# Binder changes at the surface of an antitoxin domain

The target was the antitoxin Xre/MbcA/ParS-like toxin-binding domain-containing protein from Gammaproteobacteria.

Target sequence: MHKEQDIEINCTRAGPMLMKLFRHWQISTGEQLSLLGLPQDDRAALAKYRNGQPIADDRDKMERVGMLLGIHKSLRLLFPHNRELAYGWMTQPNLAFQGATPVELIGEQGMAGLSMVQAYLDVQKAGSV

Starting binder sequence: RSPEERALERQFRRFLRRFLDDHGGEDDFSPDIRRRYEAFLDVFPFLKAVLTGDEDAFDRFLA

None of these binders was made or assayed, so all structures and binding effects are predictions.

## 1. Q11→M, V43→F, V50→A and L51→V

Together, Q11→M in binder helix 1 and V43→F, V50→A and L51→V in helix 2 were predicted to be strongly beneficial. V43 had rested on target G66 and L69, whereas the larger F43 reached M62 and V65, nonpolar partners that suit an aromatic ring. A50 kept the valine's contact with target A14, added R13 and M17, and formed a backbone hydrogen bond to R13. M11 stayed on target I9 but left E8, while V51 moved from M62 to I9.

A larger residue at 43 and a smaller one at 50 may have seated the helix better, though no change was isolated. This candidate became the parent.

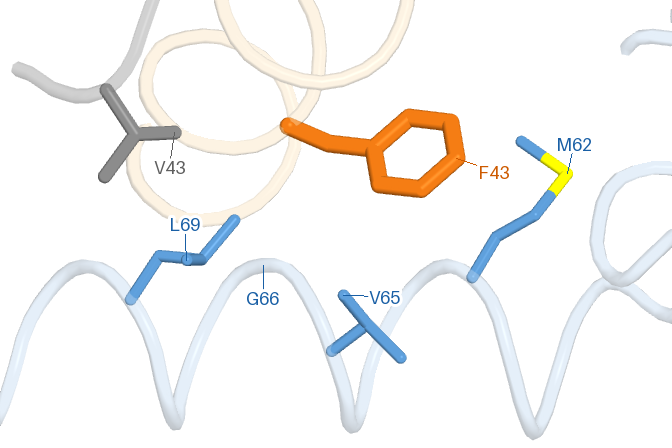
V43→F with the old binder laid onto the new pose, showing the old side chain in gray, the new in orange, and target M62, V65, G66 and L69 in blue. Only one of the repeated predictions is pictured each time, with dashes for its possible hydrogen bonds; the discussion ignores those that don't recur across predictions.

## 2. A39→G

A39→G, in helix 2, was predicted to be beneficial and was kept. The alanine had pressed against target G66 and M67, which glycine only grazed. Elsewhere, binder F46 gained contact with target I55, and binder D32 hydrogen-bonded to target S115. Glycine usually destabilizes a helix, but removing the methyl group may have let other side chains settle closer.

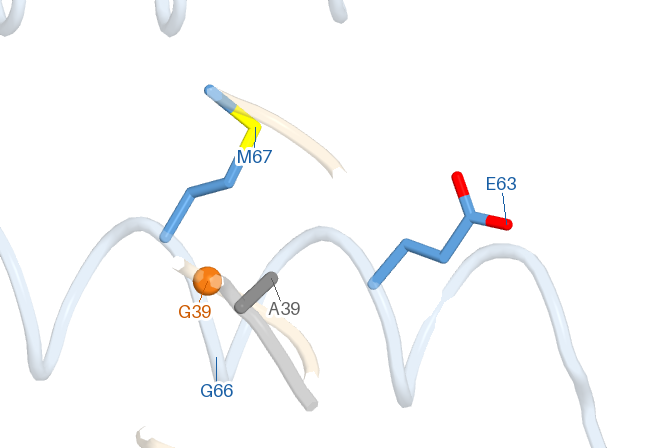
A39→G beside target E63, G66 and M67.

## 3. D42→E and G53→L

Pairing D42→E in helix 2 with G53→L in the following loop was predicted to be strongly deleterious. E42 preserved the salt bridge to target K73. L53 leaned on target R13, which glycine had hardly reached, and binder A50 lost its backbone hydrogen bond there. The loop may have needed glycine's flexibility, but the two effects could not be separated. Neither change was kept.

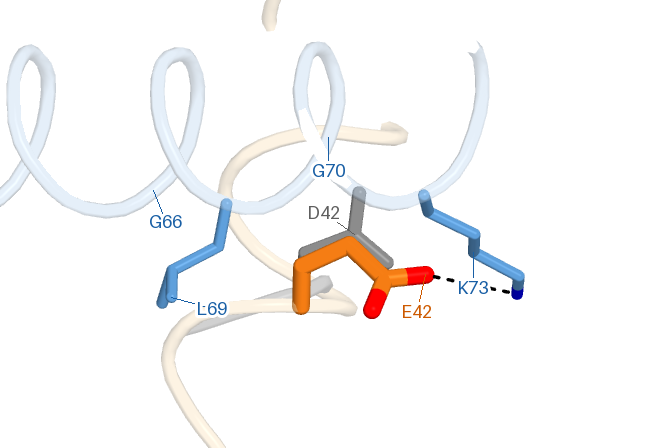
D42→E beside target G66, L69, G70 and K73.

## 4. R35→T, F46→I, F61→N and L62→T

The prediction for R35→T and F46→I in helix 2, with F61→N and L62→T in helix 3, was strongly deleterious. No reliable binding arrangement emerged. In the parent, R35 hydrogen-bonded to target S115, F46 covered a broad nonpolar patch, and F61 and L62 lay against target L69 and L21, respectively. Smaller or more polar replacements plausibly gave up too much of this. The parent stayed.

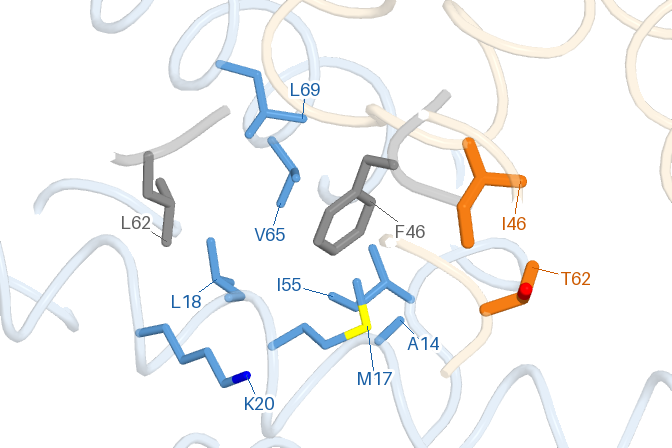
L62→T and F46→I laid onto the parent's pose, with target A14, M17, L18, K20, I55, V65 and L69.

## 5. A50→I

On its own, A50→I in helix 2 was predicted to be strongly deleterious and was discarded. Isoleucine still touched target R13, A14 and M17, but the backbone hydrogen bond to R13 disappeared, and binder F46 lost target I55 and V65. The branched side chain probably propped the helix away from the surface.

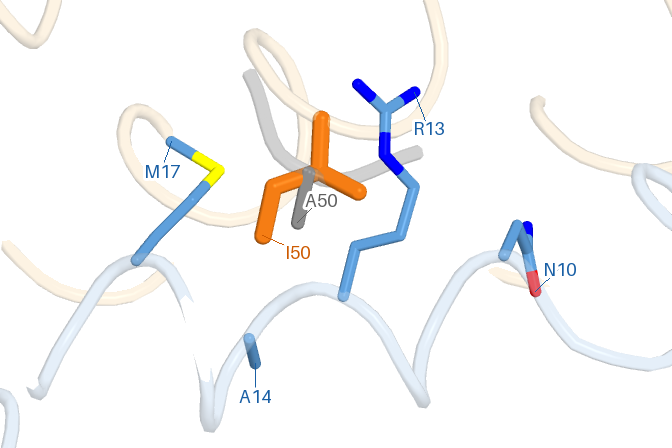
A50→I among target N10, R13, A14 and M17.

## 6. E4→K and F40→Q

E4→K in helix 1 and F40→Q in helix 2 were jointly predicted to be strongly deleterious, so both were dropped. The candidate could not be placed on the target with confidence. E4 had only brushed target I7, while F40 lay against M62. Losing that nonpolar contact seemed the likelier cause, although the charge reversal could also have mattered.

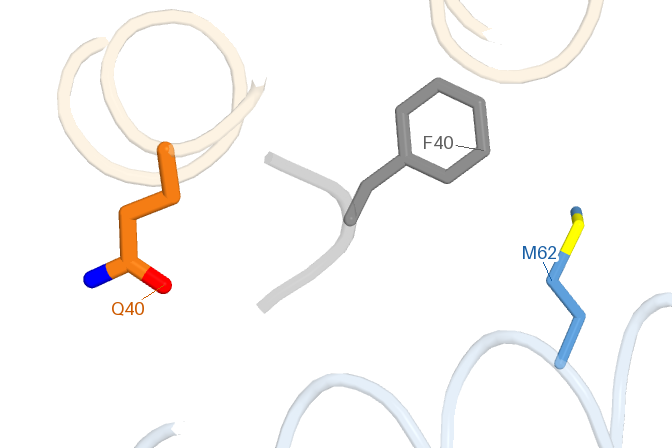
F40→Q laid onto the parent's pose, beside target M62.

## 7. D22→E and D42→N

A beneficial effect was predicted for D22→E in helix 1 with D42→N in helix 2. The longer E22 retained the salt bridge to target R59. Uncharged N42 gave up the bridge to target K73 and only skimmed that region, while binder M11 gained contact with target I9. These contacts did not clearly explain the gain, but suggested that the K73 bridge was dispensable. This candidate became the new parent.

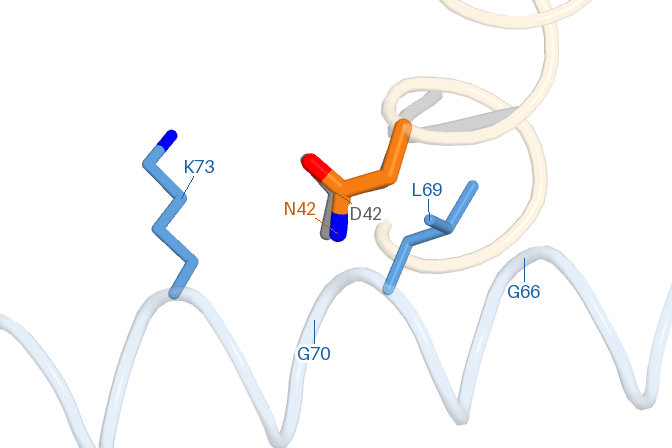
D42→N beside target G66, L69, G70 and K73.

## 8. A50→I and A63→N

Combining A50→I with A63→N, at the binder's C-terminus, was predicted to be strongly deleterious. N63 added a hydrogen bond to target H24 and shifted a backbone bond from Y87 to R83. However, I50 again lacked the bond to target R13, and binder F43 and F46 both lost target I55. The resemblance to candidate 5 pointed to the isoleucine. The parent was retained.

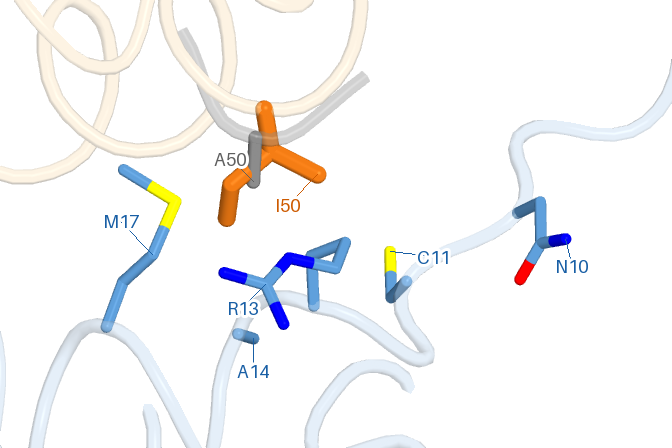
A50→I with target N10, C11, R13, A14 and M17.

## 9. A50→I

Tried alone on the current parent, A50→I was predicted to be deleterious and was not kept. Position 50 lost target A14 and the backbone hydrogen bond to R13, while binder L8 and M11 came off target I9. New contacts, including binder L47 against target R13, apparently did not compensate.

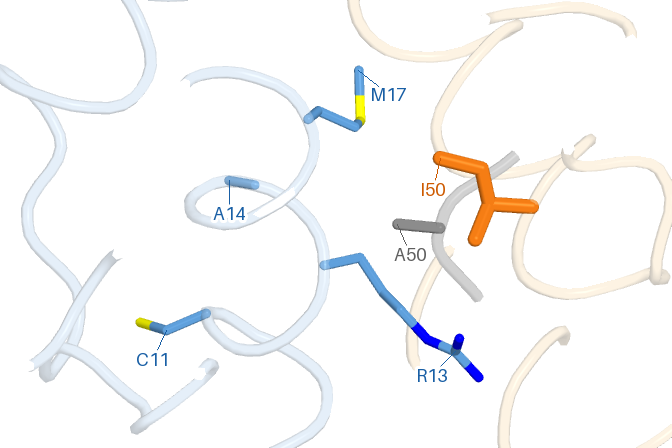
A50→I with target C11, R13, A14 and M17.

## 10. F46→L and A63→N

F46→L in helix 2, together with A63→N, was predicted to be deleterious. The phenylalanine had spanned target A14, M17, L18, I55, V65 and L69, whereas leucine scarcely reached M17 and L69. N63 exchanged a backbone bond to target Y87 for one to R83. Leucine was probably too small for this patch, though its effect was not isolated. Neither change went forward.

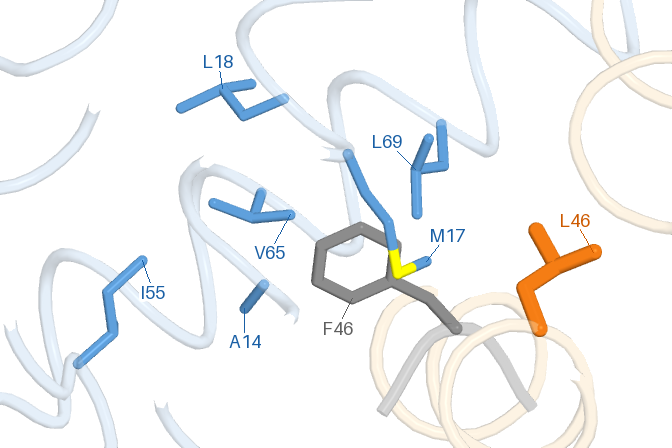
F46→L among target A14, M17, L18, I55, V65 and L69.

## 11. F58→L

For F58→L in helix 3, the prediction was strongly deleterious, and the parent stood. The ring had bridged target M17 and L69, but leucine held only M17. Binder F46 also lost target I55 and V65. Despite new hydrogen bonds elsewhere, the ring seemed hard to replace, perhaps because it supported the packing around F46.

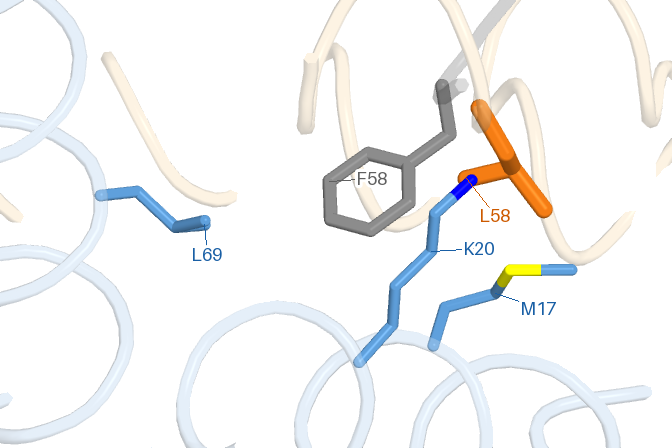
F58→L beside target M17, K20 and L69.

## 12. A50→I and D59→E

A50→I with D59→E in helix 3 was predicted to be strongly deleterious and was rejected. E59 maintained the salt bridge to target K20, and this time I50 kept the backbone bond to target R13. Yet binder L8 and M11 lost target I9, and binder F43 lost target I55. A broken hydrogen bond therefore could not explain every isoleucine result. Extra bulk disturbing the wider interface fitted them better.

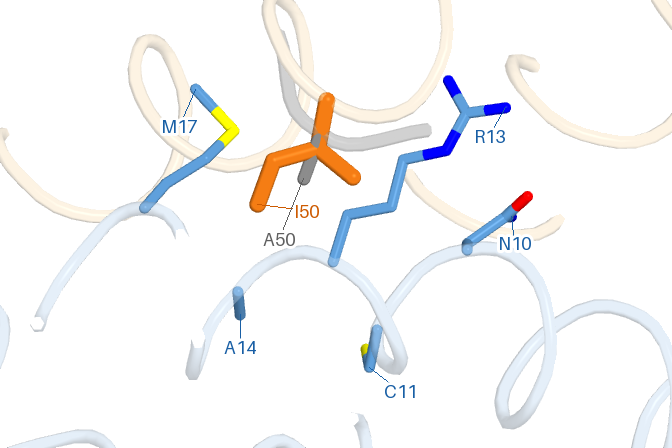
A50→I near target N10, C11, R13, A14 and M17.

## 13. L8→G, E22→A, A49→V and F61→Y

Spread across all three helices, L8→G, E22→A, A49→V and F61→Y were predicted to be strongly deleterious, with no dependable model of the complex. The changes removed the leucine against target I9 and the charge paired with target R59. They also added bulk near target M17 and a hydroxyl to the ring lying on target L69, H72 and K73. Any of these could have contributed, and none was kept.

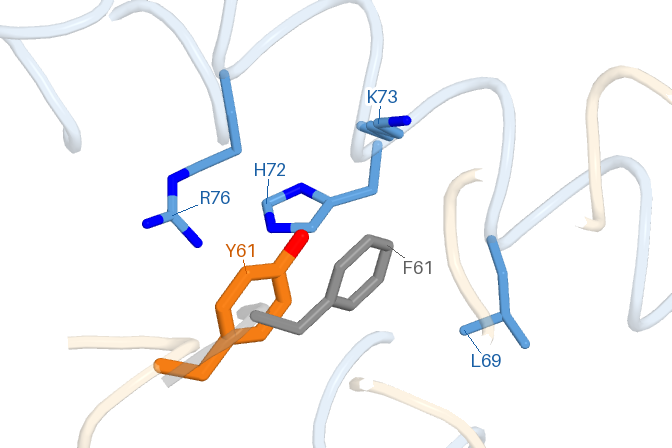
F61→Y with target L69, H72, K73 and R76.

## 14. D32→E and A63→N

D32→E in helix 2, paired with A63→N, was predicted to be neutral, leaving the parent in place. E32 lost the hydrogen bond to target S115, while N63 kept a backbone bond to target R76 and traded Y87 for R83. The terminus may have tolerated the change because it bonded through its backbone.

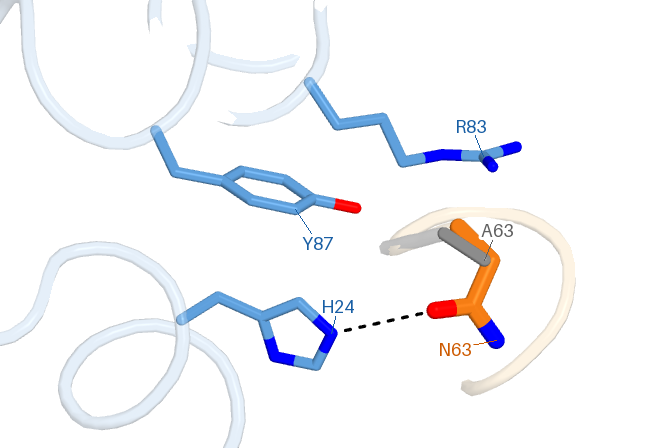
A63→N beside target H24, R83 and Y87.

## 15. F19→E, G39→Q, F61→S and L62→W

A strongly deleterious effect was predicted for F19→E, G39→Q, F61→S and L62→W, and the binder's placement became uncertain. F19, in helix 1, had made only glancing contact with target R59. Glutamine at 39 may have crowded target G66 and M67. In helix 3, serine removed a ring from target L69 and H72, and tryptophan may have overfilled the leucine's site near target L21. The set was discarded with no single cause established.

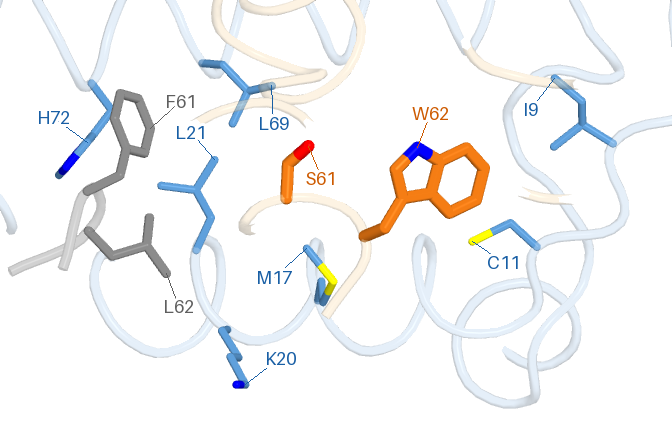
L62→W and F61→S laid onto the parent's pose, with target I9, C11, M17, K20, L21, L69 and H72.

## 16. A7→L, L47→E, E55→D and L62→F

The candidate carrying A7→L, L47→E, E55→D and L62→F was predicted to be strongly deleterious and was set aside. L7 gained packing against target I7 and I9, but E47 put a charge against target C11. The shorter D55 lost target M17 and the salt bridge to K20. F62 lacked the leucine's backbone bonds to target H72 and Y87. Looser anchoring of helix 3 was one plausible explanation.

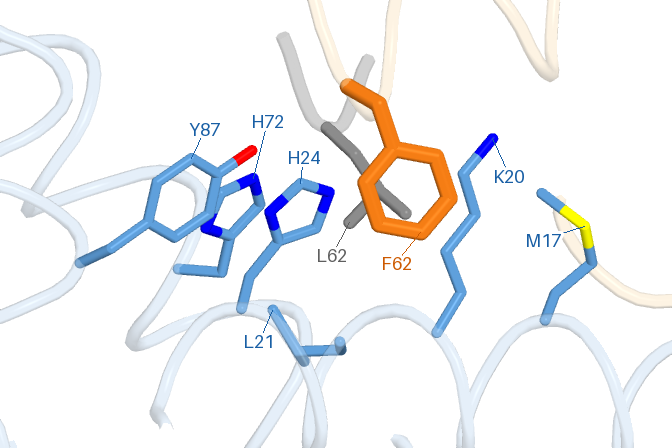
L62→F among target M17, K20, L21, H24, H72 and Y87.

## 17. D32→E

By itself, D32→E was predicted to be neutral and was not adopted. The longer acid again lost the hydrogen bond to target S115, suggesting that this bond contributed little. Comparison with candidate 14 implied that A63→N was also roughly neutral.

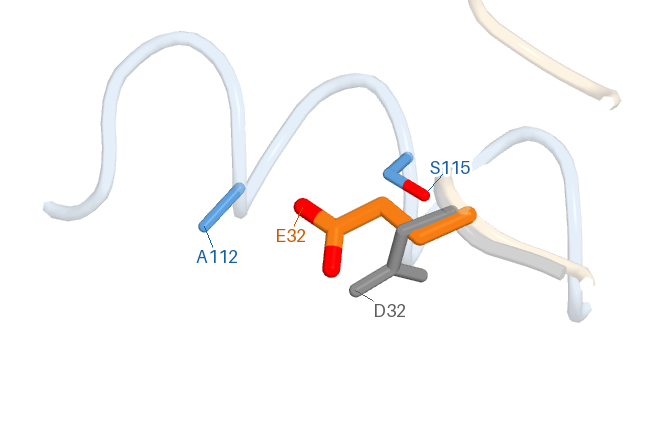
D32→E beside target A112 and S115.

## 18. R36→S, F43→L, F61→L and L62→F

R36→S and F43→L in helix 2, with F61→L and L62→F in helix 3, were predicted to be strongly deleterious. S36 lost the salt bridge to target E63, and L43 no longer reached target I55 or A56. L61 still formed backbone bonds but surrendered the ring's packing, while F62 lost target K20, H24 and the bond to H72. Several losses probably added up, and the parent was unchanged.

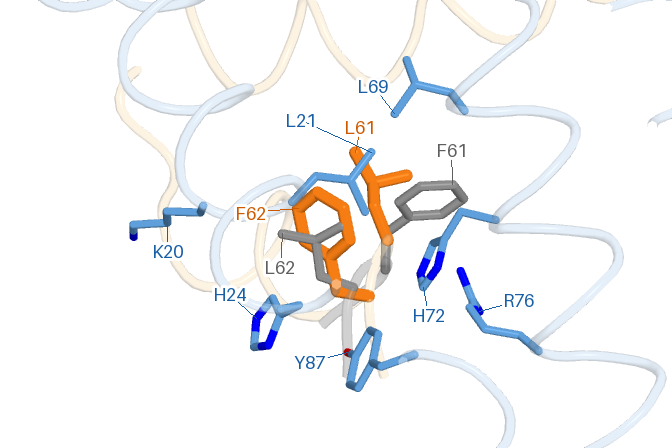
L62→F and F61→L with target K20, L21, H24, L69, H72, R76 and Y87.

## What the predictions favored

The best design was candidate 7, carrying Q11→M, D22→E, A39→G, D42→N, V43→F, V50→A and L51→V. Its modelled interface was confident, and its changes together were predicted to be strongly beneficial relative to the start.

Final binder sequence: RSPEERALERMFRRFLRRFLDEHGGEDDFSPDIRRRYEGFLNFFPFLKAAVTGDEDAFDRFLA

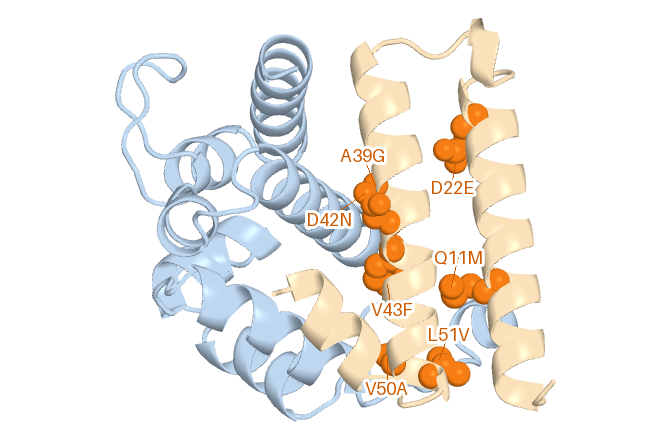
The final complex, with the target in pale blue, the binder in pale orange, and side chains that differ from the start as orange spheres.

The predictions favored an aromatic core, with binder F43, F46 and F58 covering the nonpolar surface around target M17, I55, M62, V65 and L69. Binder F40, F61 and L62 extended that packing, although of all these positions only F58 was changed alone. They also favored small residues where helix 2 ran close to the target, namely glycine at 39 and alanine at 50.

Around this core, the favored design paired binder E22 with target R59, binder R36 with target E63, and binder E55 and D59 with target K20. Its C-terminal backbone bonded to target H72, R76 and Y87. Binder positions 32 and 63 tolerated the changes tried, and 42 did not need a charge. The predictions argued against adding bulk at 39 or 50, shrinking the core rings and, less certainly, replacing L62 with a polar or aromatic residue.